Side-chain choices for a minibinder against a CheW-like domain

How do you cover a patch of hydrophobic side chains when the loops around it expose backbone groups and charges that need water or a polar partner? That is the problem at this site on the CheW-like domain-containing protein from a Gammaproteobacteria bacterium.

Target sequence: MIDNPMAVRCMLLPLSSINLLVPNSTVAEIVGYSSPKPLAGCSEWFPGVVLWRDVYVPVVKVEEMCAVATAPVSARSRFAILYNPNKDDDLPYLGIHIQDIPRAYLAEVQNMESGSDDGLSRYLLSRVDEDQHSRFIPNLDTIIADLKLEYSPDKLNRLGN

Starting minibinder, 81 residues: HEELGEEGKEEERKRRLRKRLKILAHLLSYVLRIYNNYGKEYEDDEEIKEIMRVFRKLLKLIEKGDYEGYEKDKEEVEKAQ

Predicted complex (target, then binder):
């Protein structure tokens, strides 16, 4: 057994071209895909909101934000409902469109293969490995900041309370 | 990939260590914020804050090149478990 005093239990969220790595505690729930309700004037990466536990949650397509290849919705598509790490009464949660069931990943110093962050999208903080597996820590602060430019609870009132 | 000499191999190991610690720092930052904002008040919350404090200290030591200080402080974290 390898002695590592610091490890973070994570979920690896499978998209189509890349994978996102987040701590387990960031994820509120993994739910099945449902068609988002669109909101007026929103970007293609923000298809709209979904109903989750009696609240509407905005969902995003991180691959579209990063300008990388995407895949269409499939029978295995899901949403990862995440807590907003900075808690915001106007945006307590966001959903990330994912293409499959998440996998467990233990982030610890000797188990990670670090790669170059050259050319990294502003929506990604770091590459976790250097090979063909594209695993990234998402920049949730930047994703949320851009989402808040297009989403507010006021848009939900026009959707029909 | 370039072939690296002995000095270049050592610098690459240090660069990789710094990167791995930054990855963990990003992940631990999310963990701490989630506990602070959504978790219950509990001793585990204070323990996680202490772990994060020590980890940020370890990261700073590596960023300034103090690898001896890093190894010493890393041993203290291991003993706390």
């Amino acid at each position: 057994m390898i002695d590592n005093p610091m490890a973070v239990r994570c979920m690896l969220l499978p998209l189509s071209s890349i994978n996102l790595l987040v701590p387990n505690s960031t994820v509120a729930e993994i739910v099945g895909y449902s068609s988002p309700k669109p909101l007026a004037g929103c970007s293609e990466w923000f298809p709209g909101v979904v109903l989750w536990r009696d609240v509407y949650v905005p969902v995003v397509k991180v691959e579209e934000m990063c300008a990388v290849a995407t895949a269409p919705v499939s029978a295995r598509s899901r949403f990862a409902i995440l807590y907003n790490p900075n808690k915001d009464d106007d945006l307590p949660y966001l959903g990330i469109h994912i293409q499959d069931i998440p996998r467990a990943y233990l982030a610890e110093v000797q188990n990670m293969e670090s790669g170059s962050d050259d050319g990294l999208s502003r929506y990604l903080l770091s590459r976790v490995d250097e090979d063909q597996h594209s695993r990234f820590i998402p920049n949730l602060d930047t994703i949320i900041a851009d989402l808040k430019l297009e989403y507010s609870p006021d848009k939900l009132n026009r959707l029909g309370n | 990939h370039e072939e690296l000499g002995e000095e270049g191999k050592e610098e690459e190991r240090k660069r990789r260590l710094r990167k791995r610690l930054k990855i963990l720092a990003h992940l631990l930052s999310y963990v701490l914020r989630i506990y602070n904002n959504y978790g219950k008040e509990y001793e585990d919350d204070e323990e996680i804050k202490e772990i994060m404090r020590v980890f940020r200290k370890l990261l700073k030591l590596i960023e300034k090149g103090d690898y001896e200080g890093y190894e010493k402080d890393k041993e203290e974290v291991e003993k706390a478990q």

All structures and binding effects described here are computed predictions, and none is measured.

Binder helix 1 lies across target P23, M112 and I137, reaching the target's S114–D117 loop at one end and its N84–K87 loop at the other. Helices 2 and 3 sit by target P5 and M6. Each variant is built on the incumbent, the best design so far, and its mutations carry forward only if it ranks higher.

In the presence of K19I, predicted binding appears unaffected. This helix 1 lysine forms a salt bridge with target D117 and hydrogen bonds to the backbone of G115 and R127, while isoleucine keeps only the S114 contact. Those polar bonds may do little more than repay the cost of displacing water.

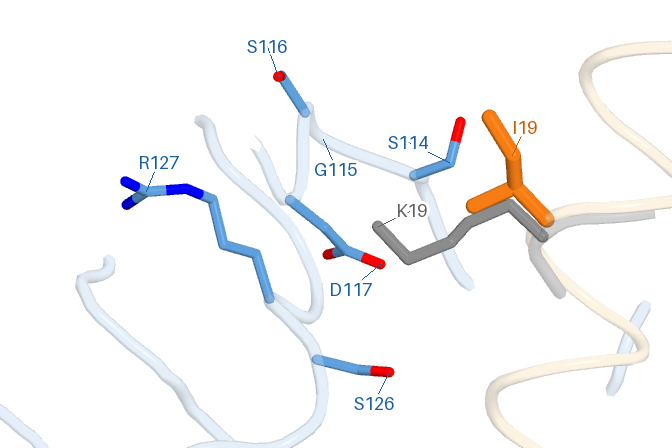
K19I near target S114, G115, D117 and R127, with the old side chain gray, the new one orange and target residues blue. Dashes in these pictures mark polar contacts in a single prediction; the text goes by what most predictions agree on, which may be fewer bonds.

For the I23V variant, the modelled interface binds about the same. Valine is a carbon shorter but still reaches target M112, V128 and I137 from helix 1, which probably explains the tolerance.

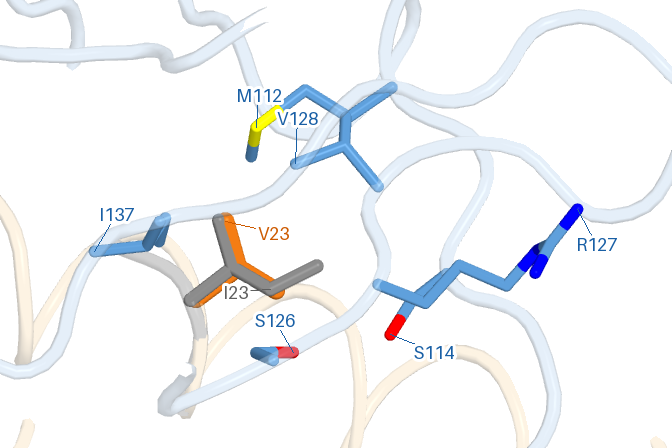
I23V beside target M112, V128 and I137.

Applied to this binder, I34K is predicted to be neutral. Late in helix 1, lysine gives up target T26 and P85, keeps S25 and Y83, and hydrogen bonds to the S25 backbone. It looks like an even trade.

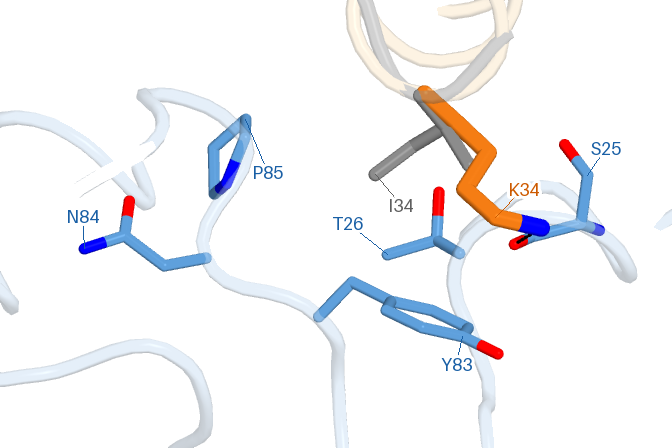
I34K among target S25, T26, Y83 and P85.

Consider Y30I. Relative to the incumbent, computed affinity is essentially level. Midway along helix 1, tyrosine rests against target P23, P85 and L140 and hydrogen bonds to the backbone of P138 and L140. Isoleucine retains only P23, so the contacts don't explain why it costs so little.

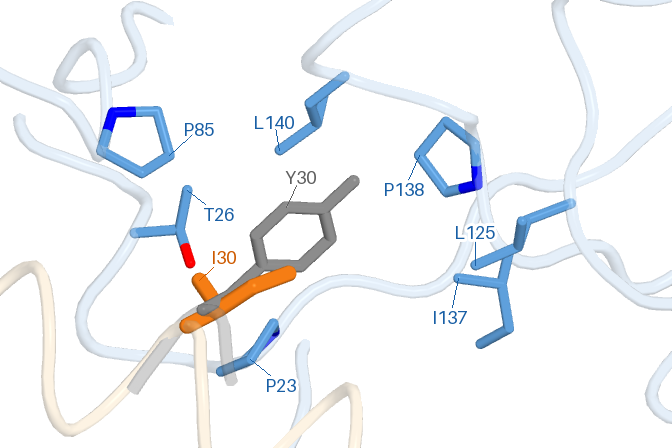
Y30I with target P23, P85, P138 and L140.

What K19F+Y30F does to predicted binding is strengthen it, making this the incumbent. Binder F19 trades lysine's polar bonds for contact along target S114 through D117. Binder F30 loses tyrosine's hydrogen bonds but keeps target P23, P85 and L140. A flat ring may cover the S114 loop well, though this variant alone can't divide the credit.

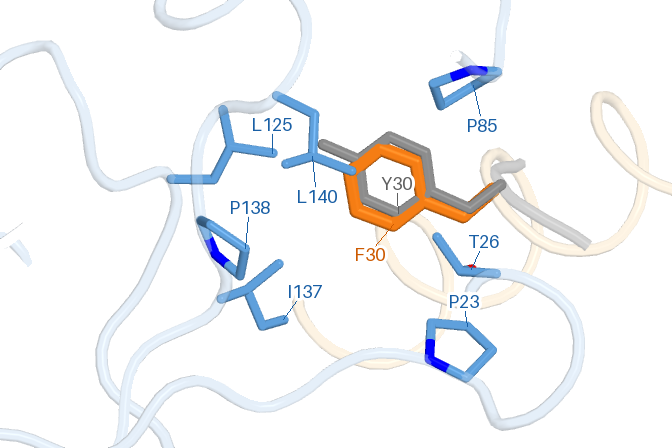
Y30F with target P23, P85, P138 and L140.

The short version for F55R: likely worse binding. The helix 2 phenylalanine only grazes target P5, A7 and V8, and arginine finds no lasting partner. A charge probably suits this nonpolar stretch poorly.

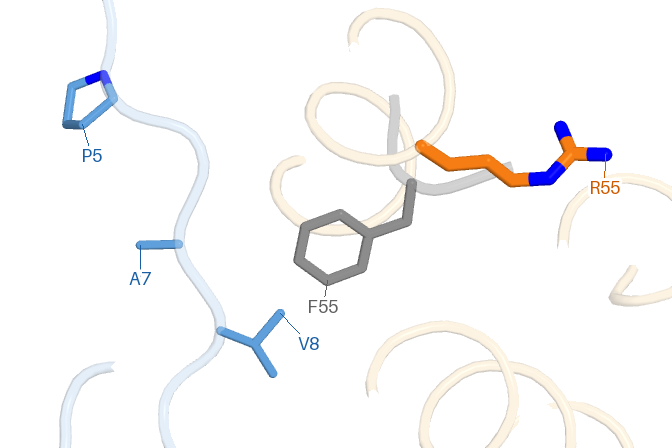
F55R near target P5, A7 and V8.

With F19K in place, predicted binding appears diminished. Lysine recovers its salt bridge to target D117 and its backbone hydrogen bonds, but the ring's broad contact with the loop is gone. This reversion isolates binder F19 as useful, at least alongside F30.

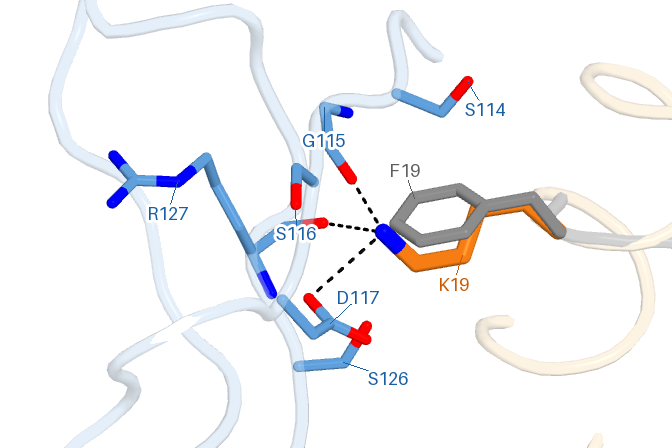
F19K along target S114 through D117 and R127.

The L24H+R33H variant binds worse in the model. On helix 1, H24 replaces a loosely engaged leucine and hydrogen bonds to the backbone of target M6. Binder H33 keeps target P85 but loses arginine's hydrogen bond to N86 and salt bridge to D141. A shorter, mostly neutral side chain there is a plausible cause, but either mutation could be responsible.

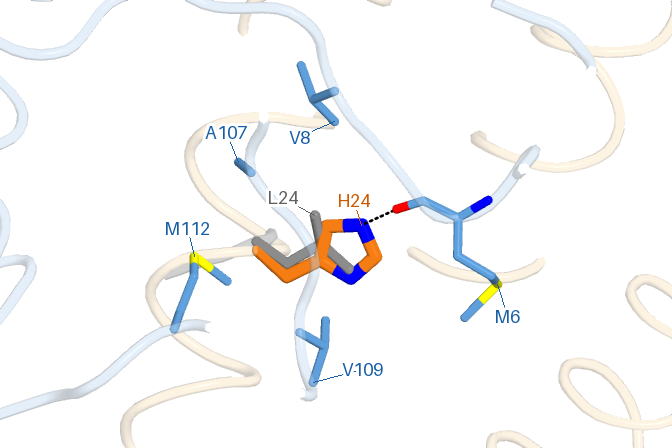
L24H near target M6, V8, A107 and V109.

K22Y+I34Y is predicted to be severely detrimental to binding. On helix 1, Y22 forfeits lysine's salt bridge to target D117, while Y34 keeps target S25 and Y83 but loses P85. Lost charge pairing and an awkwardly large ring could both contribute.

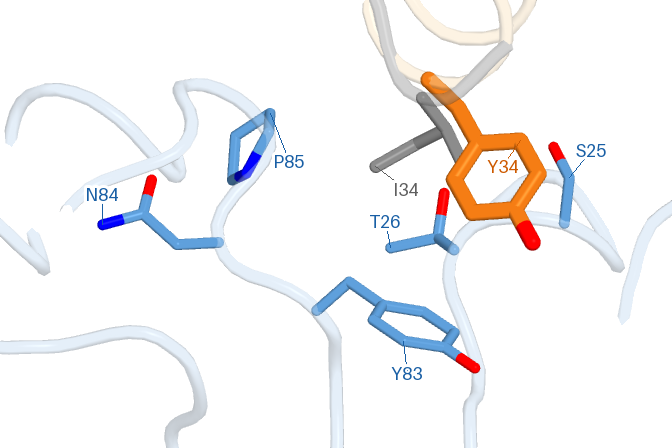
I34Y among target S25, T26, Y83 and P85.

Take H26R+F30Y. Expected affinity falls below the incumbent's. Binder H26 lies against target L125 and I137, whereas arginine leaves I137 and makes polar bonds to D117, S126 and the L125 backbone. Binder Y30 regains its backbone hydrogen bonds. The added bonds may not cover the cost of stripping water from these groups.

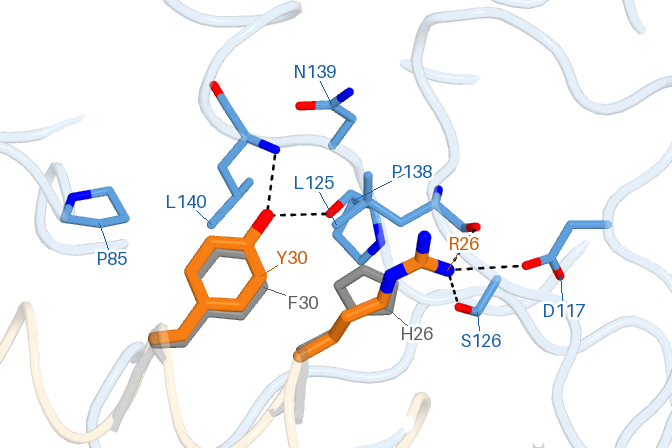
H26R+F30Y with target D117, L125, S126, P138 and L140.

What F19L+K22R does to computed binding is leave it about as is. Binder R22 preserves the salt bridge to target D117, while L19 merely brushes target S114. Arginine might offset the lost ring, or leucine might suffice. The incumbent keeps F19 and K22.

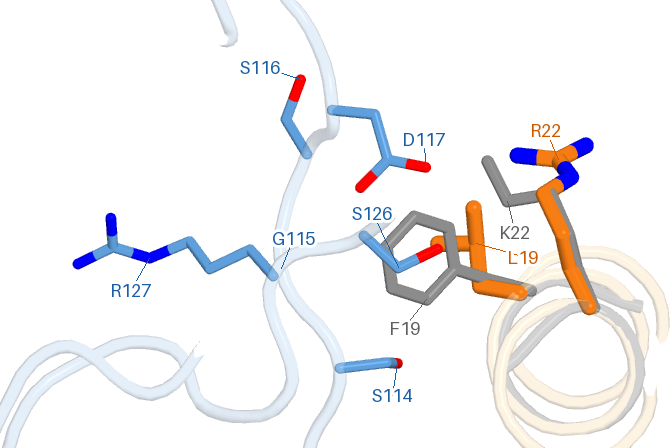
F19L+K22R beside target S114 through D117.

In brief, for L58F+Y70M: likely no change in binding. On helix 2, F58 touches target M6 as leucine does, while on helix 3, M70 loses tyrosine's contact with it. The surroundings of that flexible target methionine seem to allow some rearrangement.

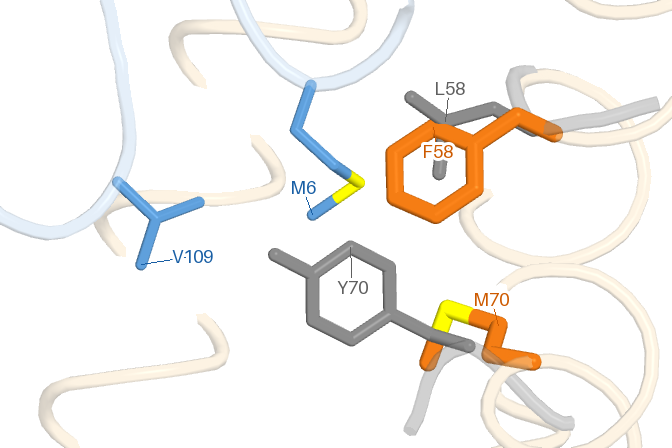
L58F+Y70M near target M6 and V109.

In the presence of F30Y+V31R, modelled binding appears diminished. Binder Y30 again bonds to the backbone of target P138 and L140. Binder R31 meets target P23 as valine does, but gains no salt bridge. An unpaired charge beside proline may be costly, although the tyrosine's effect isn't separated out.

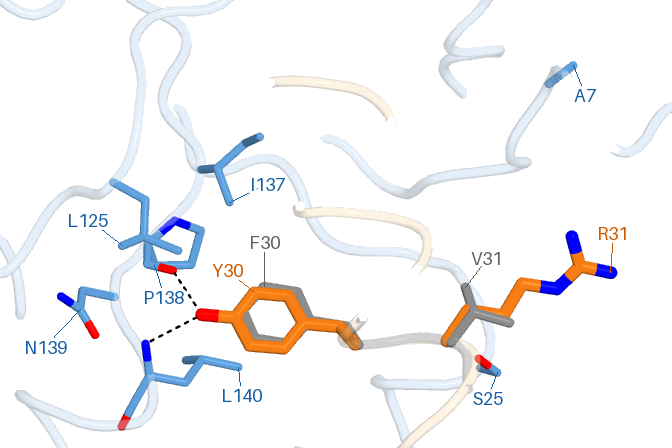
F30Y+V31R with target S25, L125, P138 and L140.

For the K74R variant, the interface is predicted to bind worse. The helix 3 lysine skims target M6 and Q110. Arginine makes no persistent contact, and binder Y70 also loses target M6. Since the charge is unchanged, shape is the likelier issue.

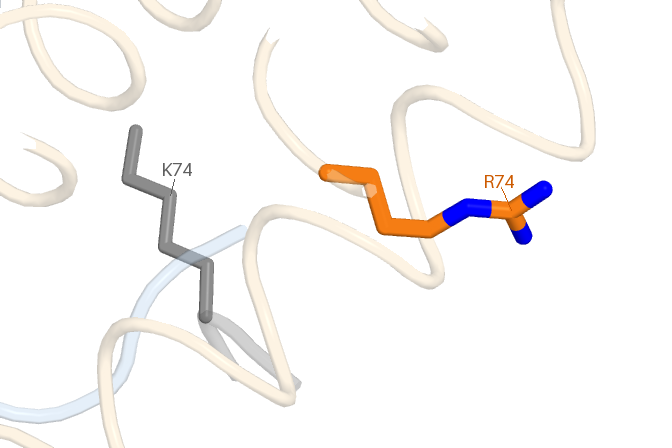
K74R, with the old binder laid onto the new pose and no target residue close enough to draw.

Applied to the incumbent, V54L+F55Y is predicted to be detrimental. The original helix 2 residues lightly touch the target's P5–V8 stretch, and neither replacement stays in contact. Extra bulk or the new hydroxyl may spoil the fit.

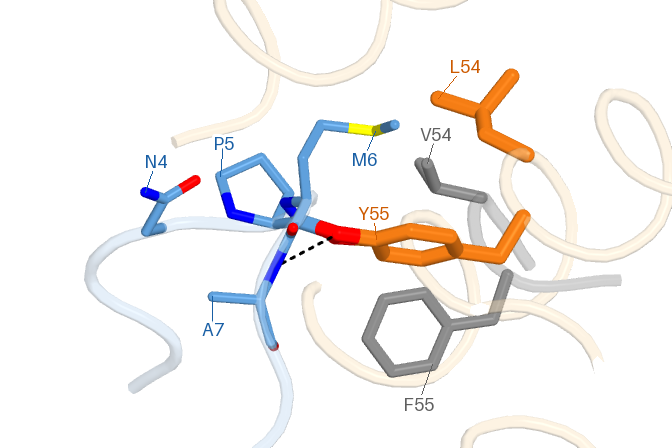
V54L+F55Y near target P5, M6 and A7, with the old binder laid onto the new pose.

Consider D73L. Computed affinity rises, and this becomes the incumbent. The helix 3 aspartate has no stable target contact, and leucine only just reaches target M6. However, binder F55 now settles against target M6 and A7, and binder K74 against M6, while helix 1 sheds some contact. Replacing a carboxylate with a nonpolar group may let this side of the binder sit closer.

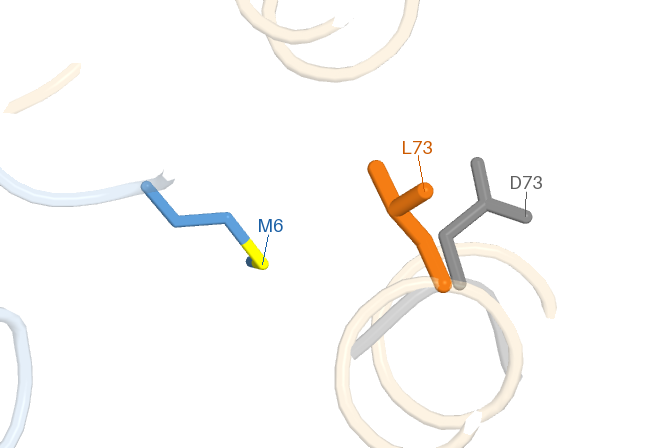
D73L beside target M6.

What N37F+L58A does to predicted binding is weaken it greatly. Late in helix 1, F37 touches target P85, N86 and K87 but cannot make asparagine's hydrogen bond to the P85 backbone. Binder A58 still meets target M6, though binder F55 loses it. The missing bond, thinner packing around the methionine, or both could be responsible.

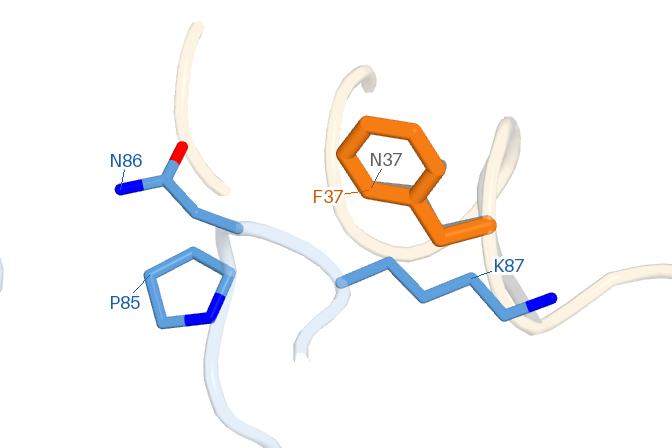
N37F beside target P85, N86 and K87.

The best design overall is K19F+Y30F+D73L, predicted to bind far better than the start, with a confidently modelled interface.

Final sequence: HEELGEEGKEEERKRRLRFRLKILAHLLSFVLRIYNNYGKEYEDDEEIKEIMRVFRKLLKLIEKGDYEGYEKLKEEVEKAQ

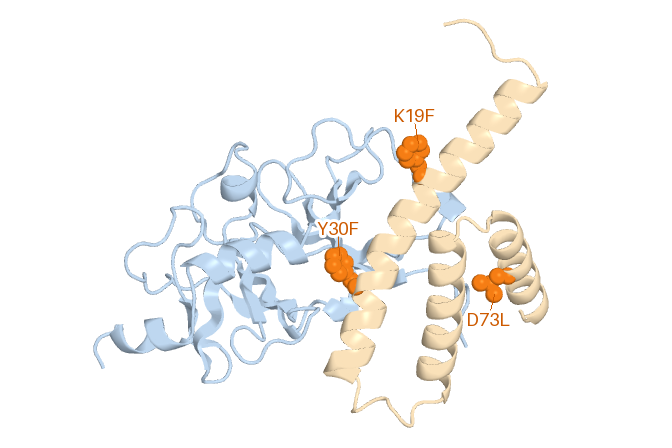
The final complex, with the target pale blue, the binder pale orange and the side chains of K19F+Y30F+D73L as orange spheres.

For this target, the predictions favor a largely nonpolar face on helix 1. Binder I23, L24, H26, L27, L28, F30, V31 and I34 cover the surface around target V8, P23, Y83, M112 and I137, with some latitude at positions 23, 30 and 34. At binder position 19, phenylalanine is preferred to lysine. Around the edge, the predictions favor keeping a positive residue at 22 for target D117, arginine at 33 for target D141 and asparagine at 37 for the target's P85 backbone, though that evidence comes from paired mutations.

Near target M6, they favor phenylalanine at binder position 55, a sizeable hydrophobic residue at 58, leucine at 73 and lysine at 74. They disfavor arginine at 55 and 74 and, less certainly, arginine at 26 or 31 and tyrosine at 34. Extra hydrogen bonds alone are a poor guide to predicted binding here.